Researcher: The target is a DUF2249 domain-containing protein from Ideonella sp.

Target sequence: MTLTTYGTKIDLREIPPRCHHSLVLNTYRLLQVGQSMELIHDQDPSAVYDQLQEHDAGGFFWNCMETAPSVWRGRVVRLEQRSNPAPALPHHPDALHGADA

Starting nanobody, numbered sequentially along its chain: QVQLVESGGGLVQPGGSLRLSCAASGFIHGPYVTGWYRQAPGKQRELVARFIGSYFKVYADSVKGRFTISGDNAKNTVYLQMNSLKPEDTAVYYCNAVTFSPGGPFDADFYWGQGTQVTVSS

The two are predicted to dock like this:
């Protein structure tokens, strides 16, 4: 039984470094509140944390550990949004406005 | 059973201070994320402050420099110190906590208190 039925796992060791940022960000944007992604890297993935902080500081929980020599596992959990981006105008809760619905 | 109990709300004049407390019980592990939200009548709930793990604090722009989130692990309590209060801070304030199931990373559990009223009026 796998633990990844609804989770996303990205093995960055198999992906060219130039593709890391877009892959991580695109995957992150697809996470629903409470969902997570796991990153596997051959070095400390702190650059991924920095990238996500640039895009959505405080919108995620980050945990990272080296689980074996040169095997780092980072976990990102999507948290509830700060607020609706357009809360002051007649933004009806059931209206399609903004990207976060 | 997990419970979050807020206290410390009340009526205060503009420029005054209040300290909200959120006592947590029943967690086996965590919570890993704690926070304060507020909701004024007719408005959407908004994040006020969030304490992520023990390493990062987030504040709404409208409260930066005036509000401080903190925790006391020995008492399982999260605080919101609210200084220089303004009428627009009037709302029901809710404590929030997030934990993760021991069996998997995708089973985040969210807990909410029942709220405490803060009224800033002259």
């Amino acid at each position: 039984m796998t633990l990844t039925t609804y989770g996303t796992k990205i093995d960055l060791r198999e992906i060219p470094p130039r593709c890391h940022h877009s892959l991580v960000l695109n995957t992150y944007r697809l996470l629903q509140v409470g969902q997570s992604m796991e990153l596997i890297h051959d070095q400390d993935p702190s650059a991924v944390y920095d990238q996500l902080q640039e895009h959505d500081a405080g919108g995620f929980f980050w945990n990272c550990m080296e689980t074996a020599p040169s095997v780092w596992r980072g976990r990102v959990v999507r948290l509830e949004q700060r607020s609706n981006p357009a809360p002051a105008l007649p933004h009806h809760p059931d209206a399609l406005h903004g990207a976060d619905a | 059973q997990v419970q979050l109990v807020e206290s410390g709300g009340g009526l205060v004049q503009p420029g005054g201070s209040l300290r909200l407390s959120c006592a947590a019980s029943g967690f086996i592990h965590g919570p890993y994320v704690t926070g304060w939200y507020r909701q004024a009548p007719g408005k959407q709930r908004e994040l006020v402050a969030r304490f992520i793990g023990s390493y990062f604090k987030v504040y709404a722009d409208s409260v930066k420099g005036r509000f401080t989130i903190s925790g006391d692990n020995a008492k399982n309590t999260v605080y919101l110190q609210m200084n220089s209060l303004k009428p627009e801070d009037t709302a029901v304030y809710y404590c929030n906590a997030v934990t993760f199931s021991p069996g998997g990373p995708f089973d985040a559990d969210f807990y909410w208190g029942q709220g405490t009223q803060v009224t800033v009026s002259s």

Modeller: The structures and binding effects are all a prediction model's best guesses, not measurements.

Researcher: What happens with Y32K in CDR1 plus G104E and F106W in CDR3?

Modeller: This mutant is predicted to improve binding greatly and becomes the parent sequence. F106 lay against target Y6 and S36; the larger tryptophan rests on S36 and M37, with a backbone hydrogen bond to S36. K32 keeps the contact with target F61, and E104 has no stable partner. Binder Y37 gains a hydrogen bond to target Q81's backbone, while binder R45 loses its salt bridge to target E80. No substitution can be credited alone.

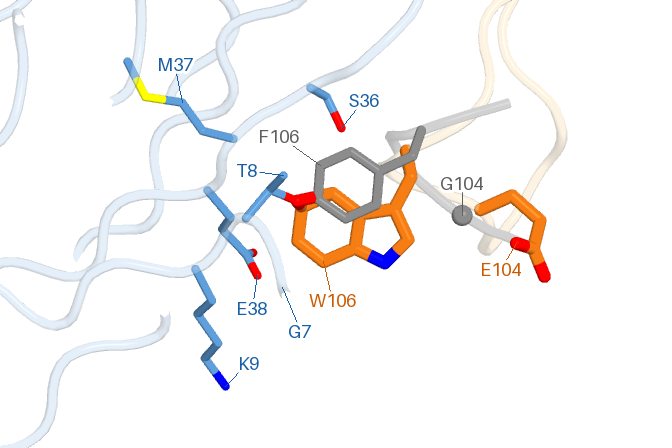
F106W and G104E near target K9, S36 and M37, with old side chains gray, new ones orange and target residues blue. The close-ups each come from a single predicted structure, whose polar contacts are dashed; only those that persist from model to model count as bonds in the text.

Researcher: And I52L and Y55G in CDR2, with F110G in CDR3?

Modeller: They are predicted to be severely damaging, with no reliable binding arrangement. I52 covered target G58, F61 and L79; Y55 met target Y49 and hydrogen-bonded to W62's backbone; F110 covered target V33, G34, L79 and E80. Replacing rings with glycine probably removes too much packing.

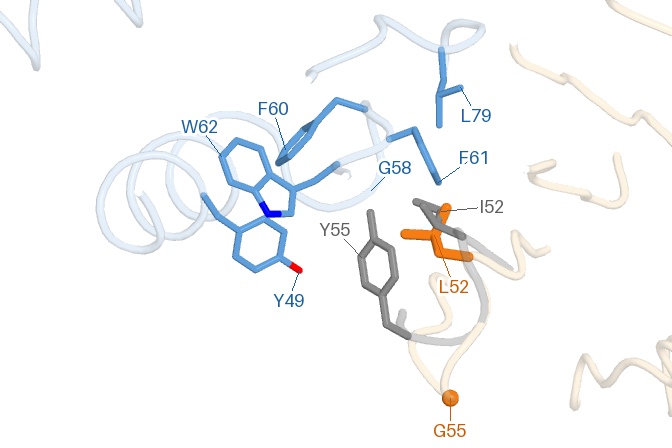
I52L and Y55G overlaid on the parent pose, near target Y49, F61 and W62.

Researcher: What about W106F with F110P?

Modeller: Binding is predicted to be strongly impaired, and the pose becomes uncertain. Phenylalanine at 106 worked in the starting complex, so I suspect F110P more: proline constrains the loop and cannot cover target V33 and L79 as an aromatic ring does.

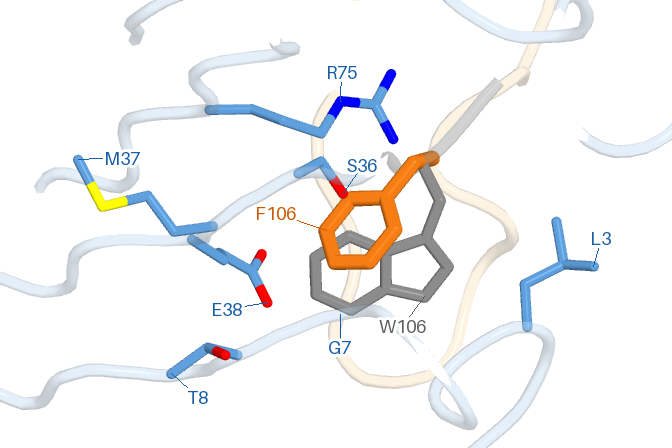
W106F beside target S36, M37 and R75.

Researcher: Suppose CDR3 takes F100I, P105N and F110D?

Modeller: That is predicted to be very damaging, leaving no dependable pose. F100 sat on target F61 and V77, while P105 only grazed target S36. Aspartate at 110 would bring a negative charge to a largely nonpolar patch beside target E80, a plausible but unisolated cause.

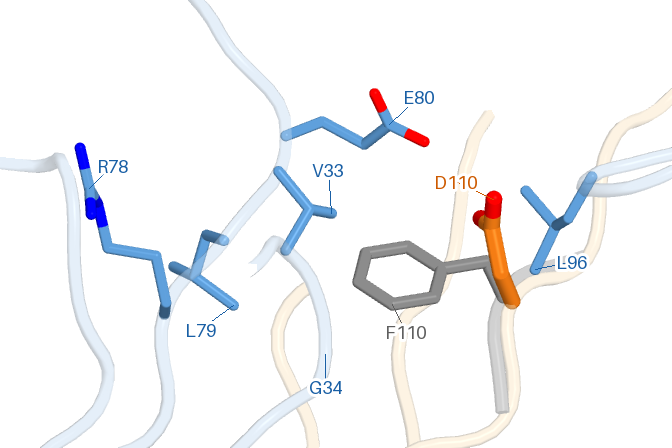
F110D overlaid on the parent pose, near target V33, L79 and E80.

Researcher: And P105N alone?

Modeller: It is predicted to impair binding, although N105 makes a backbone hydrogen bond with target S36, which proline only brushed. The contacts don't explain the loss.

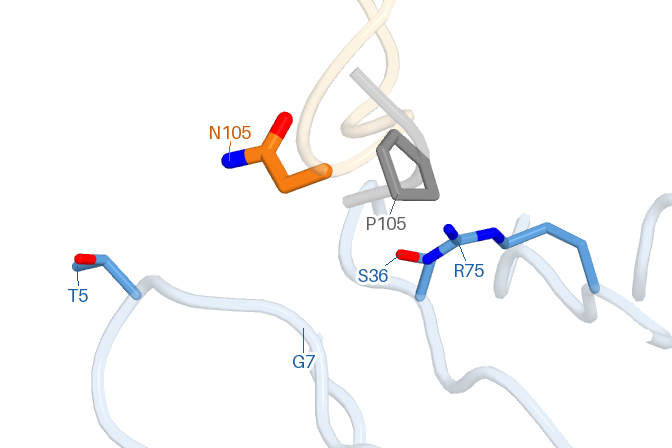
P105N beside target G7, S36 and R75.

Researcher: How do D107T, F110Y and Y111R fare in CDR3?

Modeller: They are predicted to impair binding sharply. The binder shifts, and Y110 keeps target V33 but loses G34, L79 and E80. Residue 107 moves from skimming target G34 to skimming T5, and 111 stays unengaged. The added hydroxyl may suit that patch poorly.

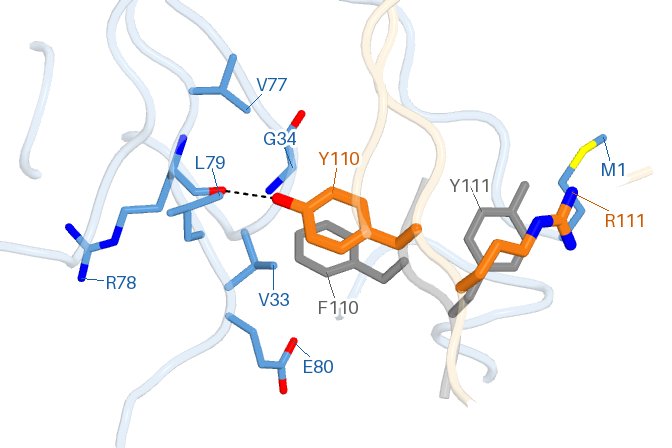
F110Y and Y111R near target V33, L79 and E80.

Researcher: What does Y55H do?

Modeller: This substitution is predicted to be damaging. Histidine retains neither the packing on target Y49 nor the hydrogen bond to W62's backbone, perhaps because it is shorter than tyrosine. The pose moves, and binder Y37 and F110 lose target Q81 and E80, respectively.

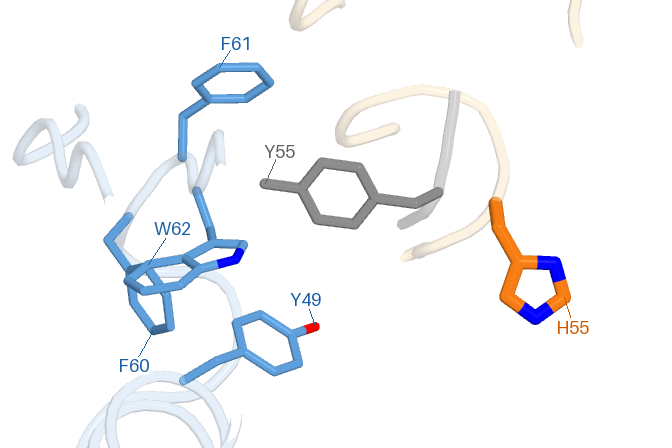
Y55H beside target Y49 and W62.

Researcher: What about F100I with D107R?

Modeller: The pair is predicted to be advantageous and joins the parent sequence. Isoleucine preserves the hydrophobic contact with target F61 and V77, and R107, despite the reversed charge, still only skims target G34. In a shifted pose, binder R50 forms a salt bridge with target E80, while framework contacts with target Q81, R82 and N84 disappear. Either substitution could be responsible.

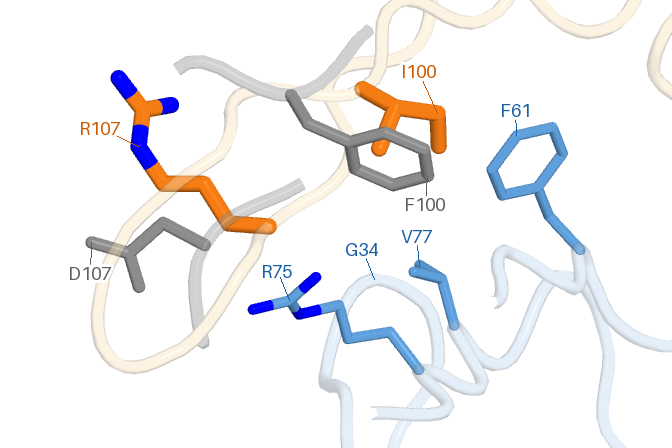
F100I and D107R near target G34, F61 and V77.

Researcher: And V33M in CDR1 with I52S?

Modeller: That mutant is predicted to be highly damaging, with no trustworthy placement. Binder V33 and I52 both pressed on target F61 and L79. Methionine may crowd this hydrophobic spot, while small, polar serine would leave it poorly covered.

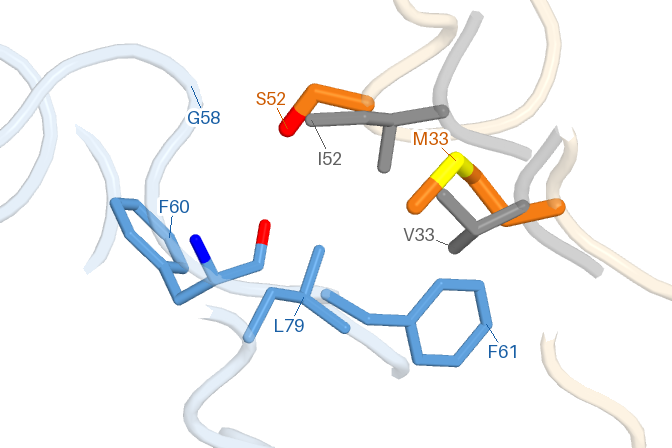
V33M and I52S overlaid on the parent pose, near target F61 and L79.

Researcher: How about K32N with V98I in CDR3?

Modeller: They are predicted to be tolerated, without a gain, so the parent sequence stays. The shorter N32 nearly loses target F61, whereas the larger I98 settles against target L79, which valine scarcely reached. As the pose shifts, binder Y37 and L47 engage target E80, and binder Y55 leaves target Y49. These changes may offset each other.

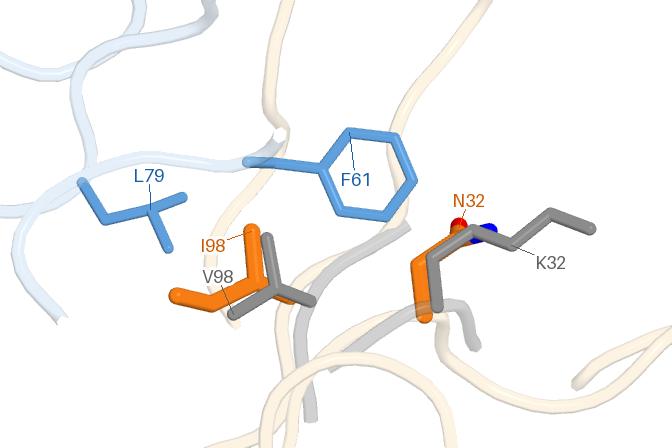
K32N and V98I beside target F61 and L79.

Researcher: What if V33A, G53S in CDR2 and V98L come together?

Modeller: Binding is predicted to be badly impaired, and no convincing pose emerges. Alanine offers target F61 and L79 less surface than valine, while the other substitutions add bulk at marginal contacts with those same residues. Either could spoil the fit.

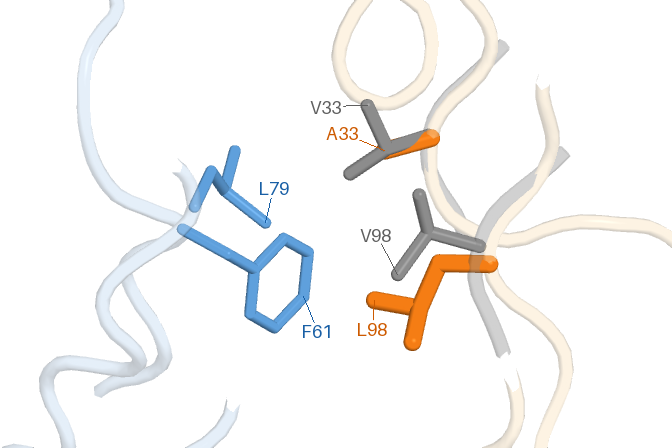
V33A and V98L overlaid on the parent pose, near target F61 and L79.

Researcher: And V33G by itself?

Modeller: It is predicted to be severely damaging; this substitution alone makes the pose unreliable. Glycine removes the side chain that met target F61 and L79, suggesting that valine's compact hydrophobic bulk helps anchor the interface.

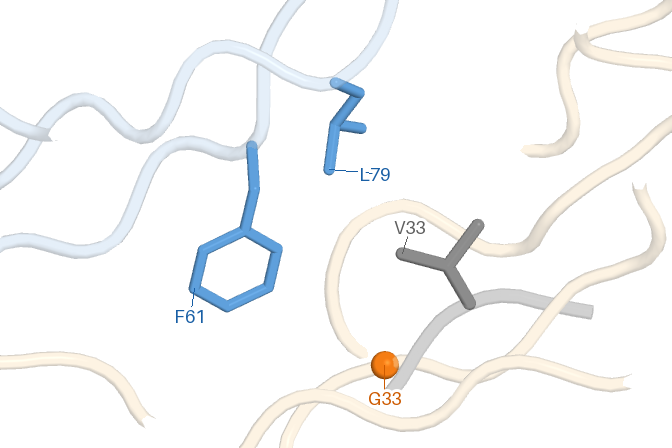
V33G beside target F61 and L79.

Researcher: What about Y55F and F56W in CDR2, with E104Y?

Modeller: These are predicted to impair binding heavily, leaving the placement unresolved. Y55F removes the hydroxyl that presumably bonds to target W62, and F56W enlarges the ring on target A57 and G58. E104Y removes a salt bridge that the current parent sequence makes with target K9, though also a possible repulsion from target E38. Their shares cannot be separated.

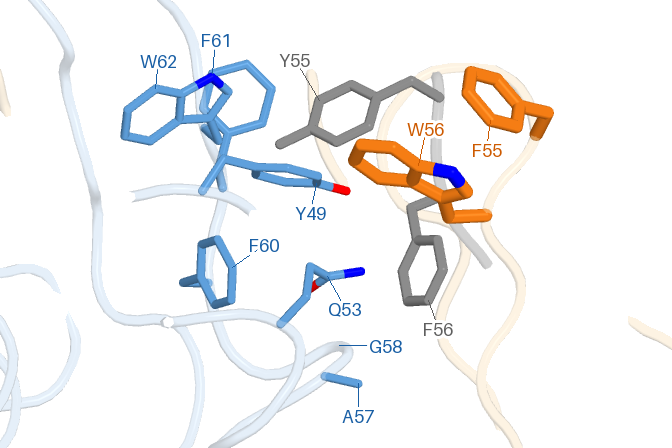
Y55F and F56W near target Y49, A57, G58 and W62.

Researcher: What does V58Y do in CDR2?

Modeller: It is predicted to improve binding and enters the parent sequence. Valine reached only target G58; tyrosine keeps that contact and also packs against and hydrogen-bonds to target R82. A longer side chain with a polar tip seems to suit this edge. The pose adjusts, restoring framework contacts with target Q81, R82 and N84 but losing the salt bridge from binder R50 to target E80.

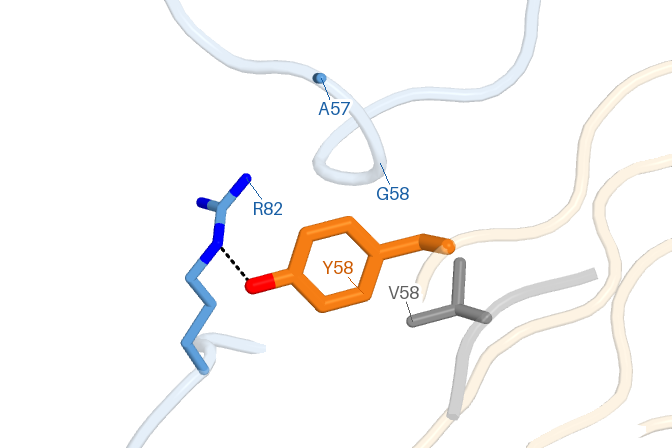
V58Y beside target A57, G58 and R82.

Researcher: And P102V with P105N in CDR3?

Modeller: The pair is predicted to be tolerated, but isn't kept. Residue 102 has no lasting contact either way. P105 now lies on target Y6 and G7, whereas asparagine merely brushes target S36 and R75. The restored framework contacts give way to polar bonds with target E80 and contact between binder F56 and target Q53, possibly an even trade.

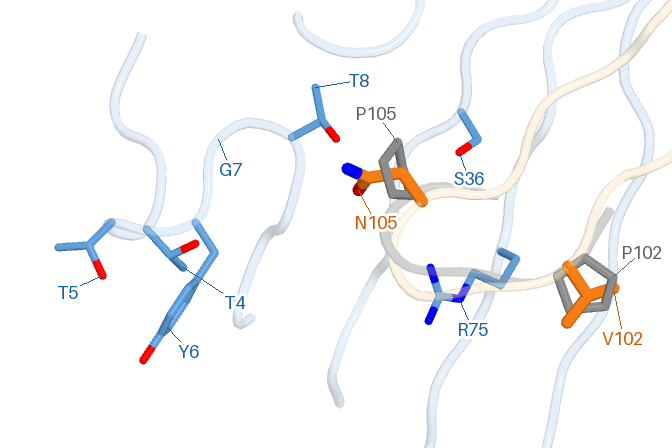
P102V and P105N near target Y6, G7, S36 and R75.

Researcher: How about K32W with F56L?

Modeller: They are predicted to be very damaging. W32 loses target F61, and L56 leaves target A57 and G58, only grazing Y49. The binder shifts and sheds framework contacts, despite new contacts such as binder W106 on target F61. Hydrophobicity alone apparently cannot replace the right shape.

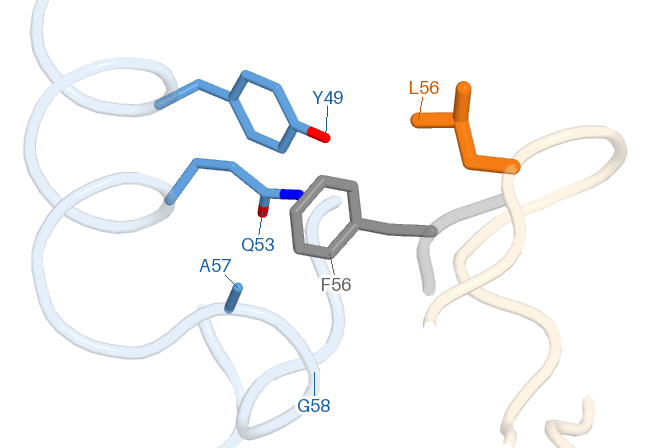
F56L near target Y49, A57 and G58.

Researcher: What about P105N alone in this parent sequence?

Modeller: Here it is predicted to be neutral and isn't adopted. Packing on target Y6 and G7 loosens, the pose shifts, and contacts elsewhere trade as they did alongside P102V. Its earlier cost seems to depend on the surrounding sequence.

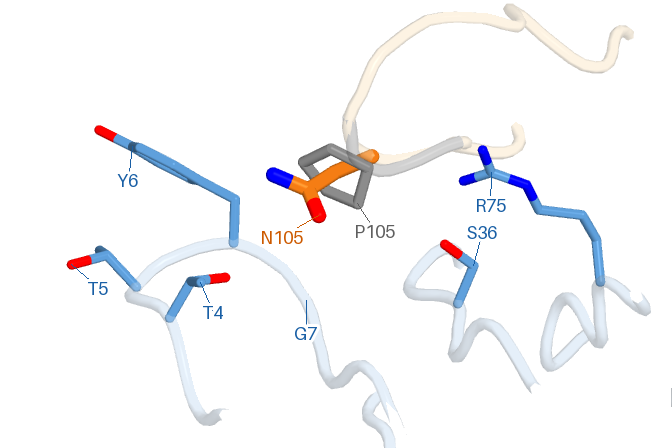
P105N near target Y6, G7 and S36.

Researcher: And I100G?

Modeller: That is predicted to impair binding greatly. Glycine loses target F61 and V77, the binder moves, and binder E104 and P105 lose their hold on target K9, Y6 and G7. Both phenylalanine and isoleucine filled this site, so hydrophobic bulk probably supports the loop.

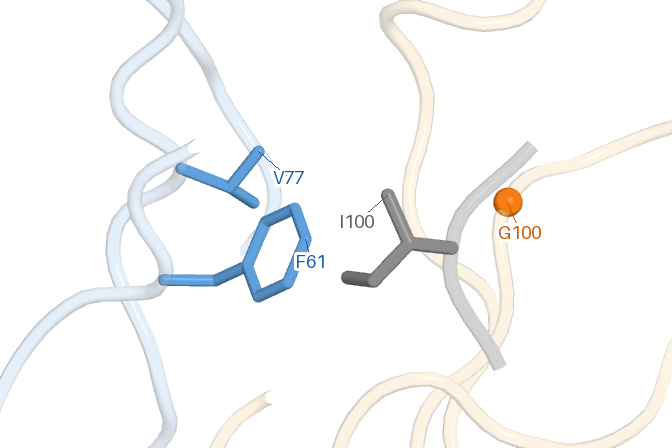
I100G beside target F61 and V77.

Researcher: Which design is best overall, and what does this target want?

Modeller: The best carries Y32K, V58Y, F100I, G104E, F106W and D107R. It is predicted to bind far better than the start, with a confidently modelled interface.

Final sequence: QVQLVESGGGLVQPGGSLRLSCAASGFIHGPKVTGWYRQAPGKQRELVARFIGSYFKYYADSVKGRFTISGDNAKNTVYLQMNSLKPEDTAVYYCNAVTISPGEPWRADFYWGQGTQVTVSS

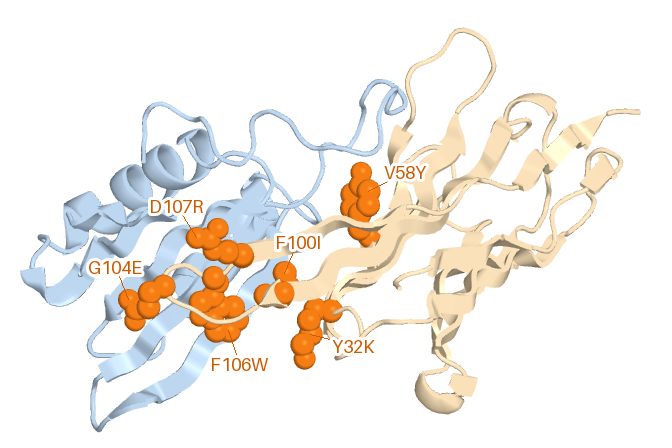
The final complex, with the target pale blue, the binder pale orange and side chains that differ from the start as orange spheres.

Modeller: The predictions favor hydrophobic cover over target F61, V77 and L79, supplied by branched side chains at binder 33, 52 and 100. They also favor phenylalanine at 110 against target V33 to G34 and L79 to E80, though it was only replaced alongside other substitutions. Around this core, tyrosines at binder 55 and 58 combine packing with hydrogen bonds, reaching target Y49 and W62, and R82, respectively. Binder K32, F56, E104 and W106 are worth keeping, with less certain individual contributions. The models disfavor glycine at 33 or 100 and histidine at 55, and suggest caution with polar or reshaped side chains in the hydrophobic core.